# Fitting a nanobody to a RelE/ParE family toxin

A largely helical surface that mixes lysines and glutamates with aliphatic and aromatic side chains poses a problem of chemical matching. A binder has to cover the nonpolar groups while leaving each polar group either a partner or access to water. The surface in this case belonged to a Lactobacillus RelE/ParE family toxin from a type II toxin-antitoxin system, and the binder was a 117-residue nanobody.

Target sequence: MTKKVIFEYYDEKEFKNFLYSLPNKEAAKLLVTINKISEYGLLIAQEQQWVKKLENNLFEIRSIYGSDITRALYFHKSGKYYVITHGFKKKKQKTPDFEKDHAKNIRKRVLKRNKNEN

Starting nanobody: QVQLQESGGGLVQAGGSLRLSCAASGSISSFLYTGWYRQAPGKQRELVAVIIVDDTDYADSVKGRFTISRDNAKNTVYLQMDSLRPEDTAVYYCNAYFRRNLLISYWGQGTQVTVSS

All structures and changes in binding described here were predicted by computer, and none was measured. Each step mutated the reference, meaning the best design up to that point, and was compared with it. Numbering is sequential along each chain, not by an antibody scheme, and residues belong to the nanobody unless marked as the target's.

## The CDR2 and CDR3 loops

Step 1, Val53Ala + Ser105Asn, gave a better predicted binder and became the reference. In CDR2, alanine still lay against target Lys25, as valine had. In CDR3, Ser105 had only grazed target Asn35, whereas the longer asparagine hydrogen-bonded to it, although the backbone of Arg100 lost its bond to target Tyr20. Amides pair well because each can both donate and accept hydrogen bonds, but the gain could not be assigned to either mutation alone.

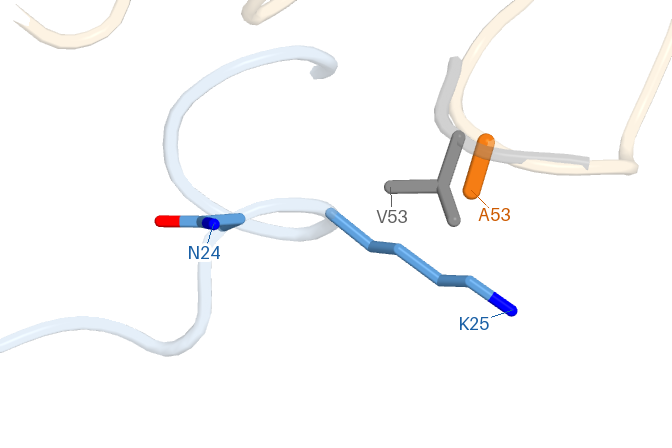
Val53Ala beside target Asn24 and Lys25, with the old side chain in gray, the new one in orange and target residues in blue. Throughout, dashed lines are the polar contacts of just the one model drawn; the text follows the consensus of the predictions, so the two can differ.

In step 2, Leu102Pro strengthened the modelled interaction and was carried forward. Leucine had rested on target Leu19 and Tyr20; proline kept both and also reached target Lys16, while Leu32 slipped off target Ala28. The compact ring probably suited this surface, and by restricting the backbone it may have steadied CDR3.

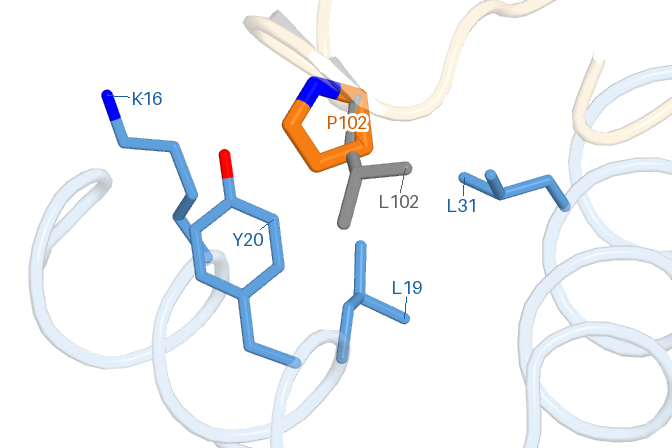
Leu102Pro with target Lys16, Leu19, Tyr20 and Leu31.

Tyr33Asn + Ile52Val, in step 3, left predicted binding about the same and was not kept. In CDR1, Tyr33 had covered target Leu31 and Val32. Asparagine gave up the former but lay against target Ala28 and hydrogen-bonded to its backbone, perhaps an even trade. Valine at 52 retained isoleucine's contacts with target Lys25 and Ala28.

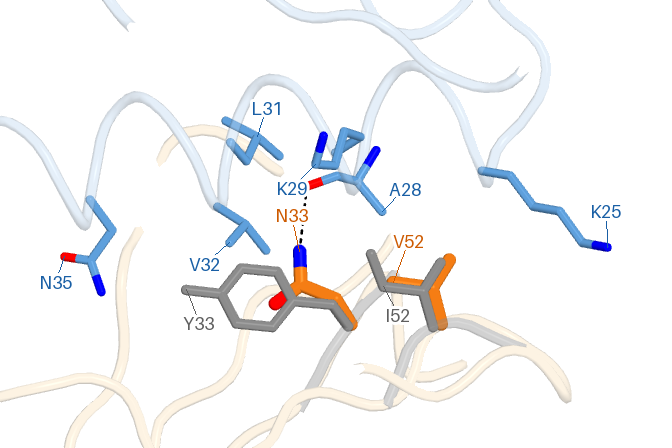
Tyr33Asn + Ile52Val with target Lys25, Ala28, Lys29, Leu31, Val32 and Asn35.

Step 4 introduced Asp57Leu, and the modelled interaction became much weaker. Neither side chain at this CDR2 position made lasting contact with the toxin, yet Tyr33, Tyr37 and Leu47 lost their packing on target Leu31, Glu39 and Lys36, respectively. The effect was presumably indirect, perhaps through loop shape or the removal of a negative charge facing a lysine-rich protein.

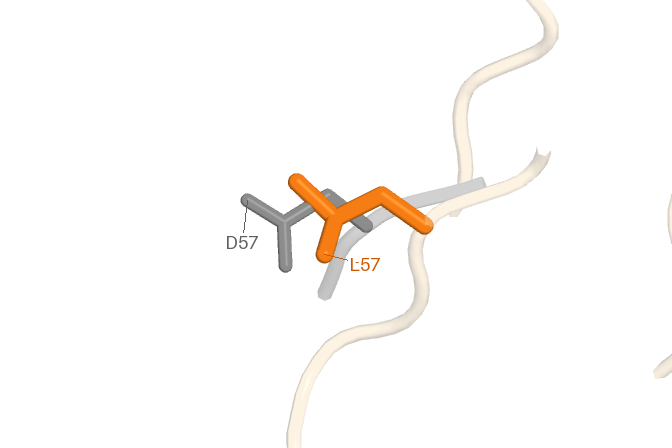
Asp57Leu, with no target residue close enough to be drawn.

Leu32Asn + Arg99Lys + Asn101Trp + Pro102Met made a poorer predicted binder in step 5. Asn32 lost leucine's contact with target Asn24, and Lys99 lost arginine's hydrogen bond to the same residue, though its backbone still bonded to target Tyr20. The large Trp101 found no stable partner, and Met102 covered target Leu19 and Tyr20 without reaching Lys16. Giving up proline may have contributed, as step 2 would suggest, but the mutations were not separated.

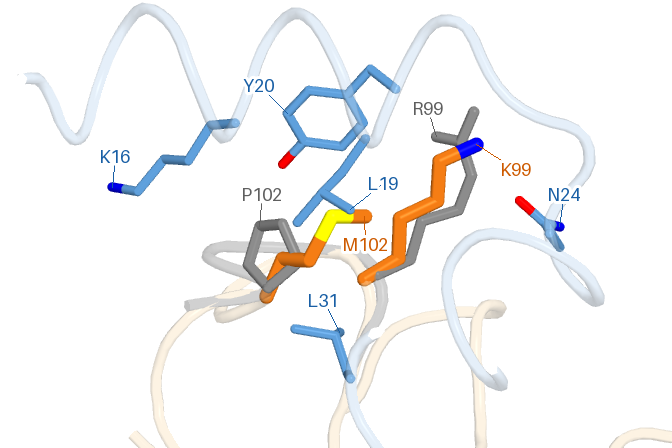
Pro102Met and Arg99Lys with target Lys16, Leu19, Tyr20, Asn24 and Leu31.

## Along the helix bearing target Asn35

With Asn95Arg, in step 6, the modelled interaction weakened sharply. Asn95, at the base of CDR3, had hydrogen-bonded to target Asn35; arginine lay across that residue and formed a salt bridge with target Glu39. Although new hydrogen bonds appeared elsewhere, framework Tyr37 lost its hold on both of these target residues. Target Glu39 had already been paired with Arg45, so another long cation may have added more crowding than attraction.

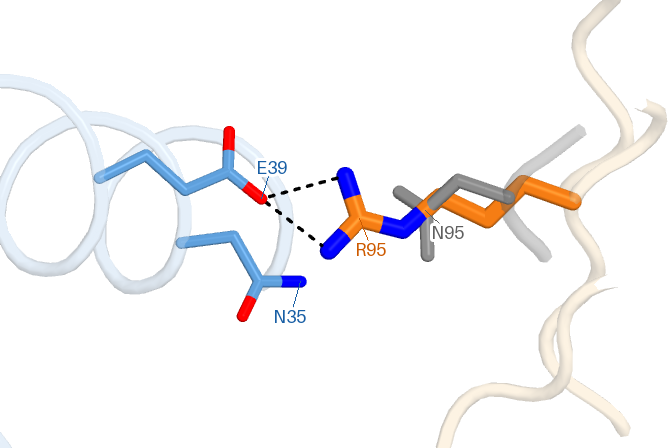
Asn95Arg with target Asn35 and Glu39.

Step 7 combined Ile52Trp + Ala53Tyr + Leu103Val + Asn105Tyr and produced a much poorer predicted binder. The nanobody shifted on the toxin, with the new CDR2 rings lying along the target's helix from Asn24 to Val32. Leu103 had nestled among target Tyr9, Glu12, Phe15 and Lys16, but valine moved over to target Leu19 and Tyr20. Tyr105 exchanged target Asn35 for Glu12 and Lys16, and the Arg45 salt bridge broke. The added aromatic bulk may not have fitted the original arrangement, though no single mutation could be blamed.

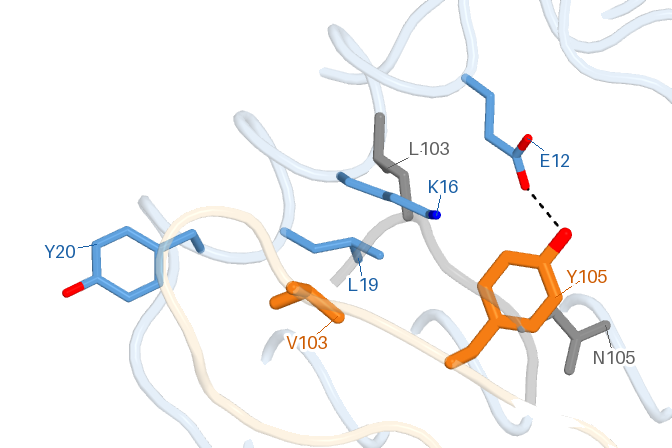
Leu103Val and Asn105Tyr with target Glu12, Lys16, Leu19 and Tyr20, the old binder laid onto the new pose.

Leu32Ser + Tyr33Val + Asp55Tyr + Asn95Gln, in step 8, greatly weakened the modelled interaction. The smaller CDR1 side chains no longer reached target Asn24, Leu31 or Val32. Tyr55 lay against target Lys25 and Tyr65 but lacked aspartate's hydrogen bond to the latter, and Gln95 merely brushed target Asn35. Packing and polar contacts were lost together, so their separate costs remained unknown.

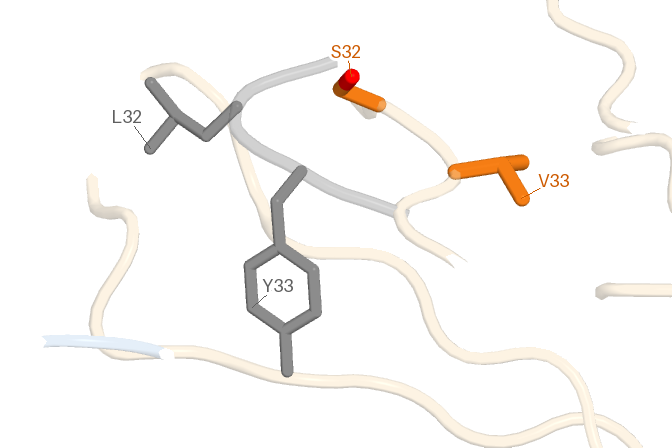
Tyr33Val and Leu32Ser, the old binder laid onto the new pose, with no target residue close enough to be drawn.

In step 9, Tyr97Lys was about as good a predicted binder as the reference, which stayed in place. Lysine lay against target Leu31 as tyrosine had, presumably using the nonpolar stem of its side chain. Asn95 lost its hydrogen bond to target Asn35 while Arg100 regained its backbone bond to target Tyr20. An aromatic ring appeared unnecessary at 97.

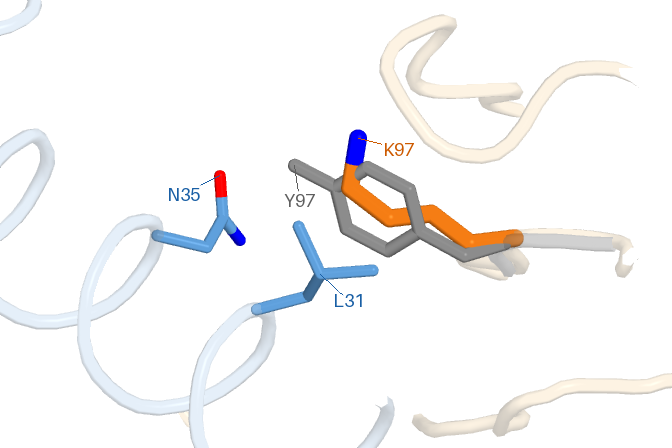
Tyr97Lys with target Leu31 and Asn35.

## CDR3 and the helix bearing target Glu12

Step 10, Leu103Pro, yielded a far poorer predicted binder. Proline kept leucine's neighbours, target Tyr9, Glu12, Phe15 and Lys16, and added contact with target Leu19 and a backbone hydrogen bond to target Tyr9. These local contacts did not explain the outcome. Framework Glu46 and Leu47 lost packing on target Tyr40 and Lys36, suggesting that consecutive prolines altered how the whole nanobody sat.

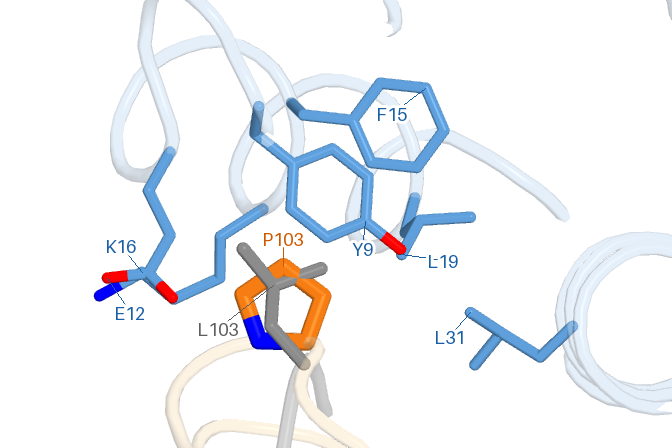
Leu103Pro with target Tyr9, Glu12, Phe15, Lys16, Leu19 and Leu31.

The modelled interaction became weaker with Leu103His in step 11. Histidine left target Tyr9 and Phe15 and only skimmed target Glu12 and Lys16, while Pro102 also lost that lysine. A flat, polar ring was probably a poor substitute for a branched hydrocarbon in this partly aromatic patch.

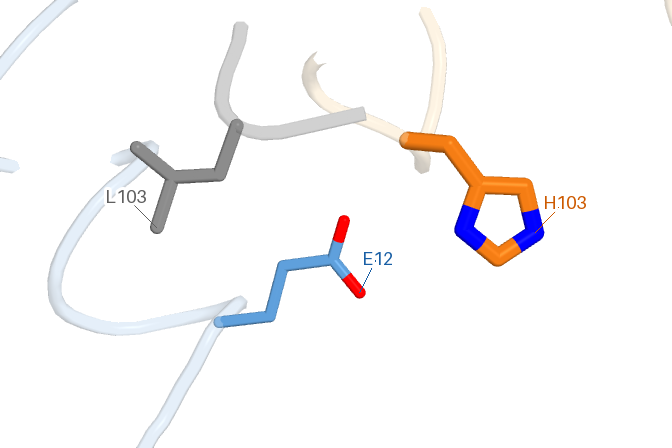
Leu103His near target Glu12, the old binder laid onto the new pose.

Asn105Arg, in step 12, was a much poorer predicted binder. The hydrogen bond from position 105 to target Asn35 gave way to packing on that residue and a salt bridge with target Glu39. Tyr37 lost its bond to target Asn35, and Gln44 lost its bond to the backbone of target Glu39. As at position 95, arginine seemed to reach the glutamate by disturbing nearby framework contacts.

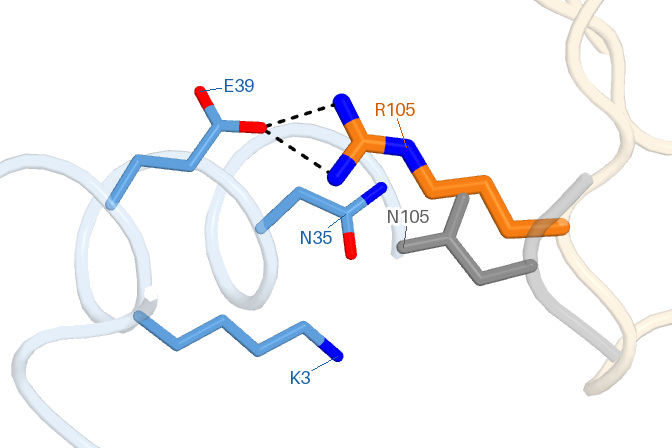
Asn105Arg with target Lys3, Asn35 and Glu39.

Step 13 made the mutation Asn101Ser, which weakened the modelled interaction greatly. Asparagine had made only glancing contact with target Lys16 and Tyr20, and serine made none that persisted, too small a difference to explain the result. Tyr33, Tyr37 and Gln44 all lost contacts, so Asn101 may have helped shape the loop.

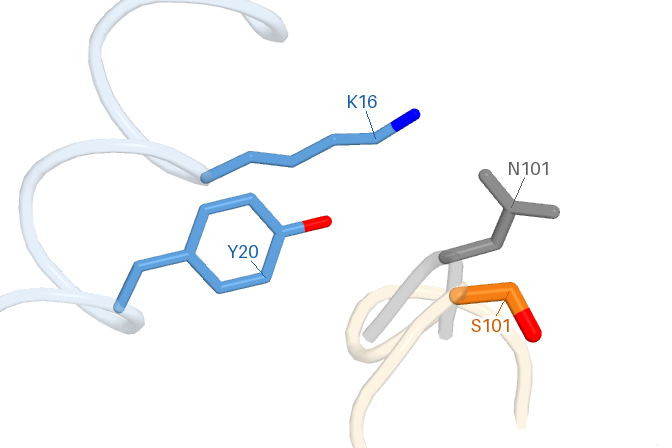
Asn101Ser with target Lys16 and Tyr20.

## Between target Tyr20 and Asn35

Arg100Asn left the modelled interaction essentially unchanged in step 14 and was not adopted. Arginine had scarcely met target Tyr20, whereas Asn100 hydrogen-bonded to it through the backbone, and Leu32 gained contact with target Ala28 and Leu31. Such a bond needs no particular side chain, which may explain the tolerance.

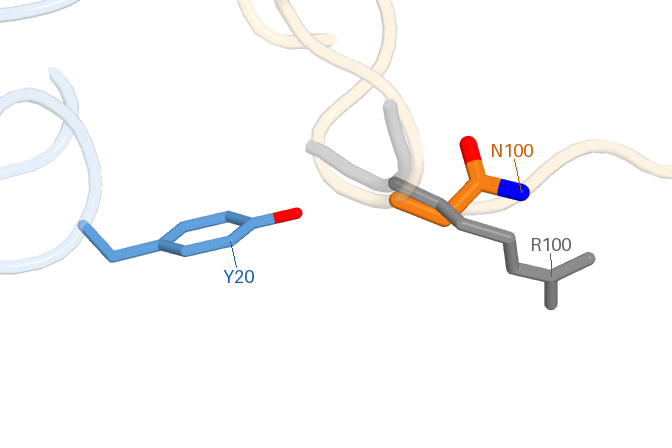
Arg100Asn beside target Tyr20.

In step 15, Tyr97Lys + Asn105Ala gave a poorer predicted binder. Lys97 again rested on target Leu31, but alanine could not replace the hydrogen bond from Asn105 to target Asn35, and the bond from Asn95 was lost too. Because Tyr97Lys alone had been neutral, the comparison pointed to the Asn105 amide as valuable, at least alongside Lys97.

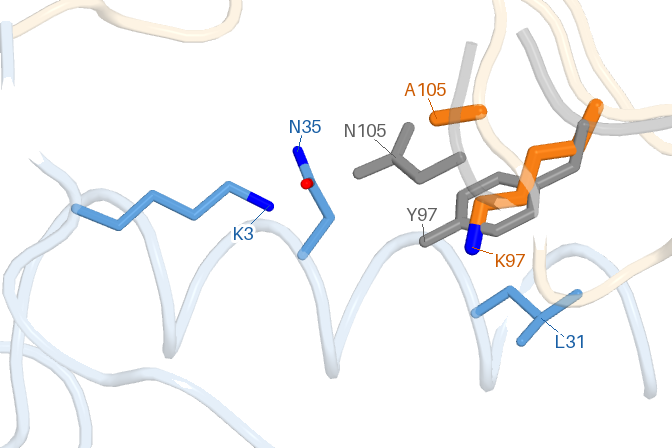
Tyr97Lys + Asn105Ala with target Lys3, Leu31 and Asn35.

Leu103Arg, in step 16, made the modelled interaction far weaker. Like histidine, arginine abandoned target Tyr9 and Phe15 and hardly engaged target Glu12 or Lys16. No salt bridge with the glutamate formed, and Leu99's position, still Arg99 in this design, lost its backbone bond to target Tyr20. Together, the variants at 103 suggested a need for nonpolar bulk without proline's backbone constraint.

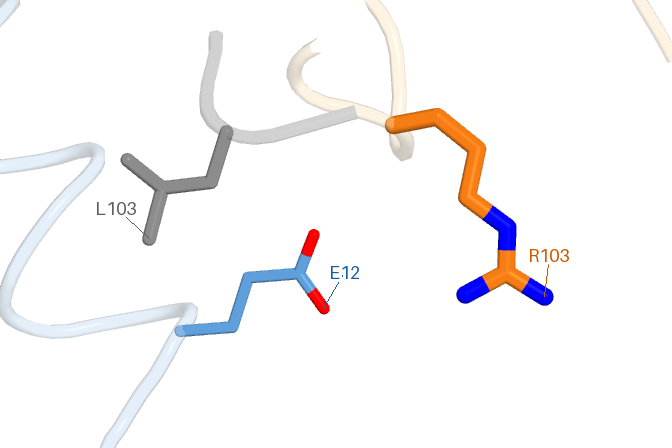
Leu103Arg near target Glu12, the old binder laid onto the new pose.

Step 17 paired Arg100Ala + Asn105Arg, and the result was a far poorer predicted binder. Ala100 formed the backbone bond to target Tyr20. Arg105 again traded the hydrogen bond with target Asn35 for a salt bridge with target Glu39, and Tyr37 lost contact with both. Asn105Arg alone had caused a similarly large decline, making it the likely cause.

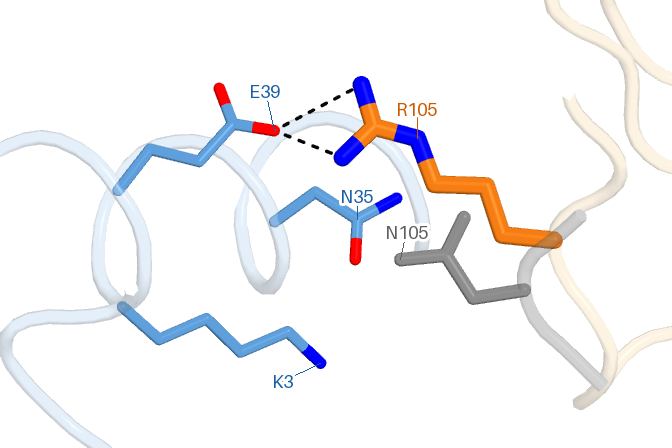
Asn105Arg with target Lys3, Asn35 and Glu39.

Ile52Leu + Tyr97Ala + Arg99Leu + Ile104Arg, in step 18, strengthened the modelled interaction and became the reference. Leu52 kept target Ala28 and exchanged target Lys25 for Lys29 and Val32. Ala97 gave up target Leu31, while Leu99 lost the hydrogen bond to target Asn24 but kept the backbone bond to target Tyr20. Ile104 had made no lasting contact, whereas arginine formed a salt bridge with target Glu12. That charge pair and the new leucine packing were plausible sources of the gain, but neither was tested alone.

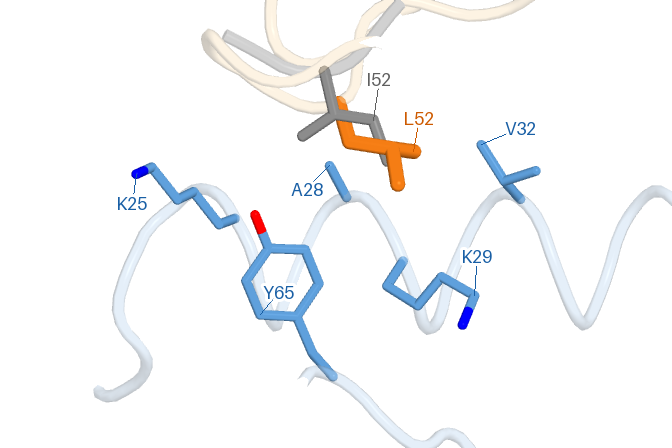
Ile52Leu with target Lys25, Ala28, Lys29, Val32 and Tyr65.

## The interface as a whole

The best design came from step 18 and carried Ile52Leu + Val53Ala + Tyr97Ala + Arg99Leu + Leu102Pro + Ile104Arg + Ser105Asn. It was a far better predicted binder than the starting nanobody, and its interface was modelled with confidence.

Final nanobody: QVQLQESGGGLVQAGGSLRLSCAASGSISSFLYTGWYRQAPGKQRELVAVILADDTDYADSVKGRFTISRDNAKNTVYLQMDSLRPEDTAVYYCNAAFLRNPLRNYWGQGTQVTVSS

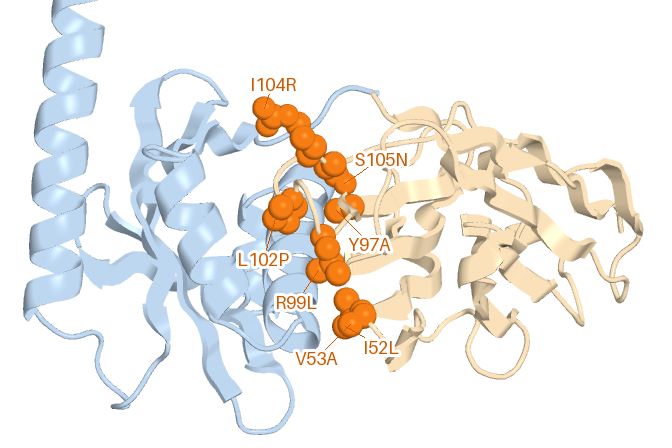
The final complex, with the target in pale blue, the binder in pale orange and side chains that differ from the start as orange spheres.

The predictions favored a CDR3 with proline at 102 against target Lys16, Leu19 and Tyr20, leucine at 103 beside target Tyr9 and Phe15, and a short amide at 105 bonded to target Asn35. Positions 99 and 100 held target Tyr20 through their backbones and, like 97, accepted different side chains. Less directly, the results supported arginine at 104 opposite target Glu12, a small residue at 53, and nonpolar packing from Leu32, Tyr33 and Leu52 around target Ala28 and Val32. Asp55 met target Lys25 and Tyr65, while framework residues 44 to 47 and Trp107 covered target Lys36, Glu39 and Tyr40, with Arg45 supplying the salt bridge.

The predictions disfavored arginine at 95 or 105, proline or polar side chains at 103, and the combination that put large aromatics at 52, 53 and 105. They also favored leaving Asp57 and Asn101 in place, although these residues made little or no contact with the toxin.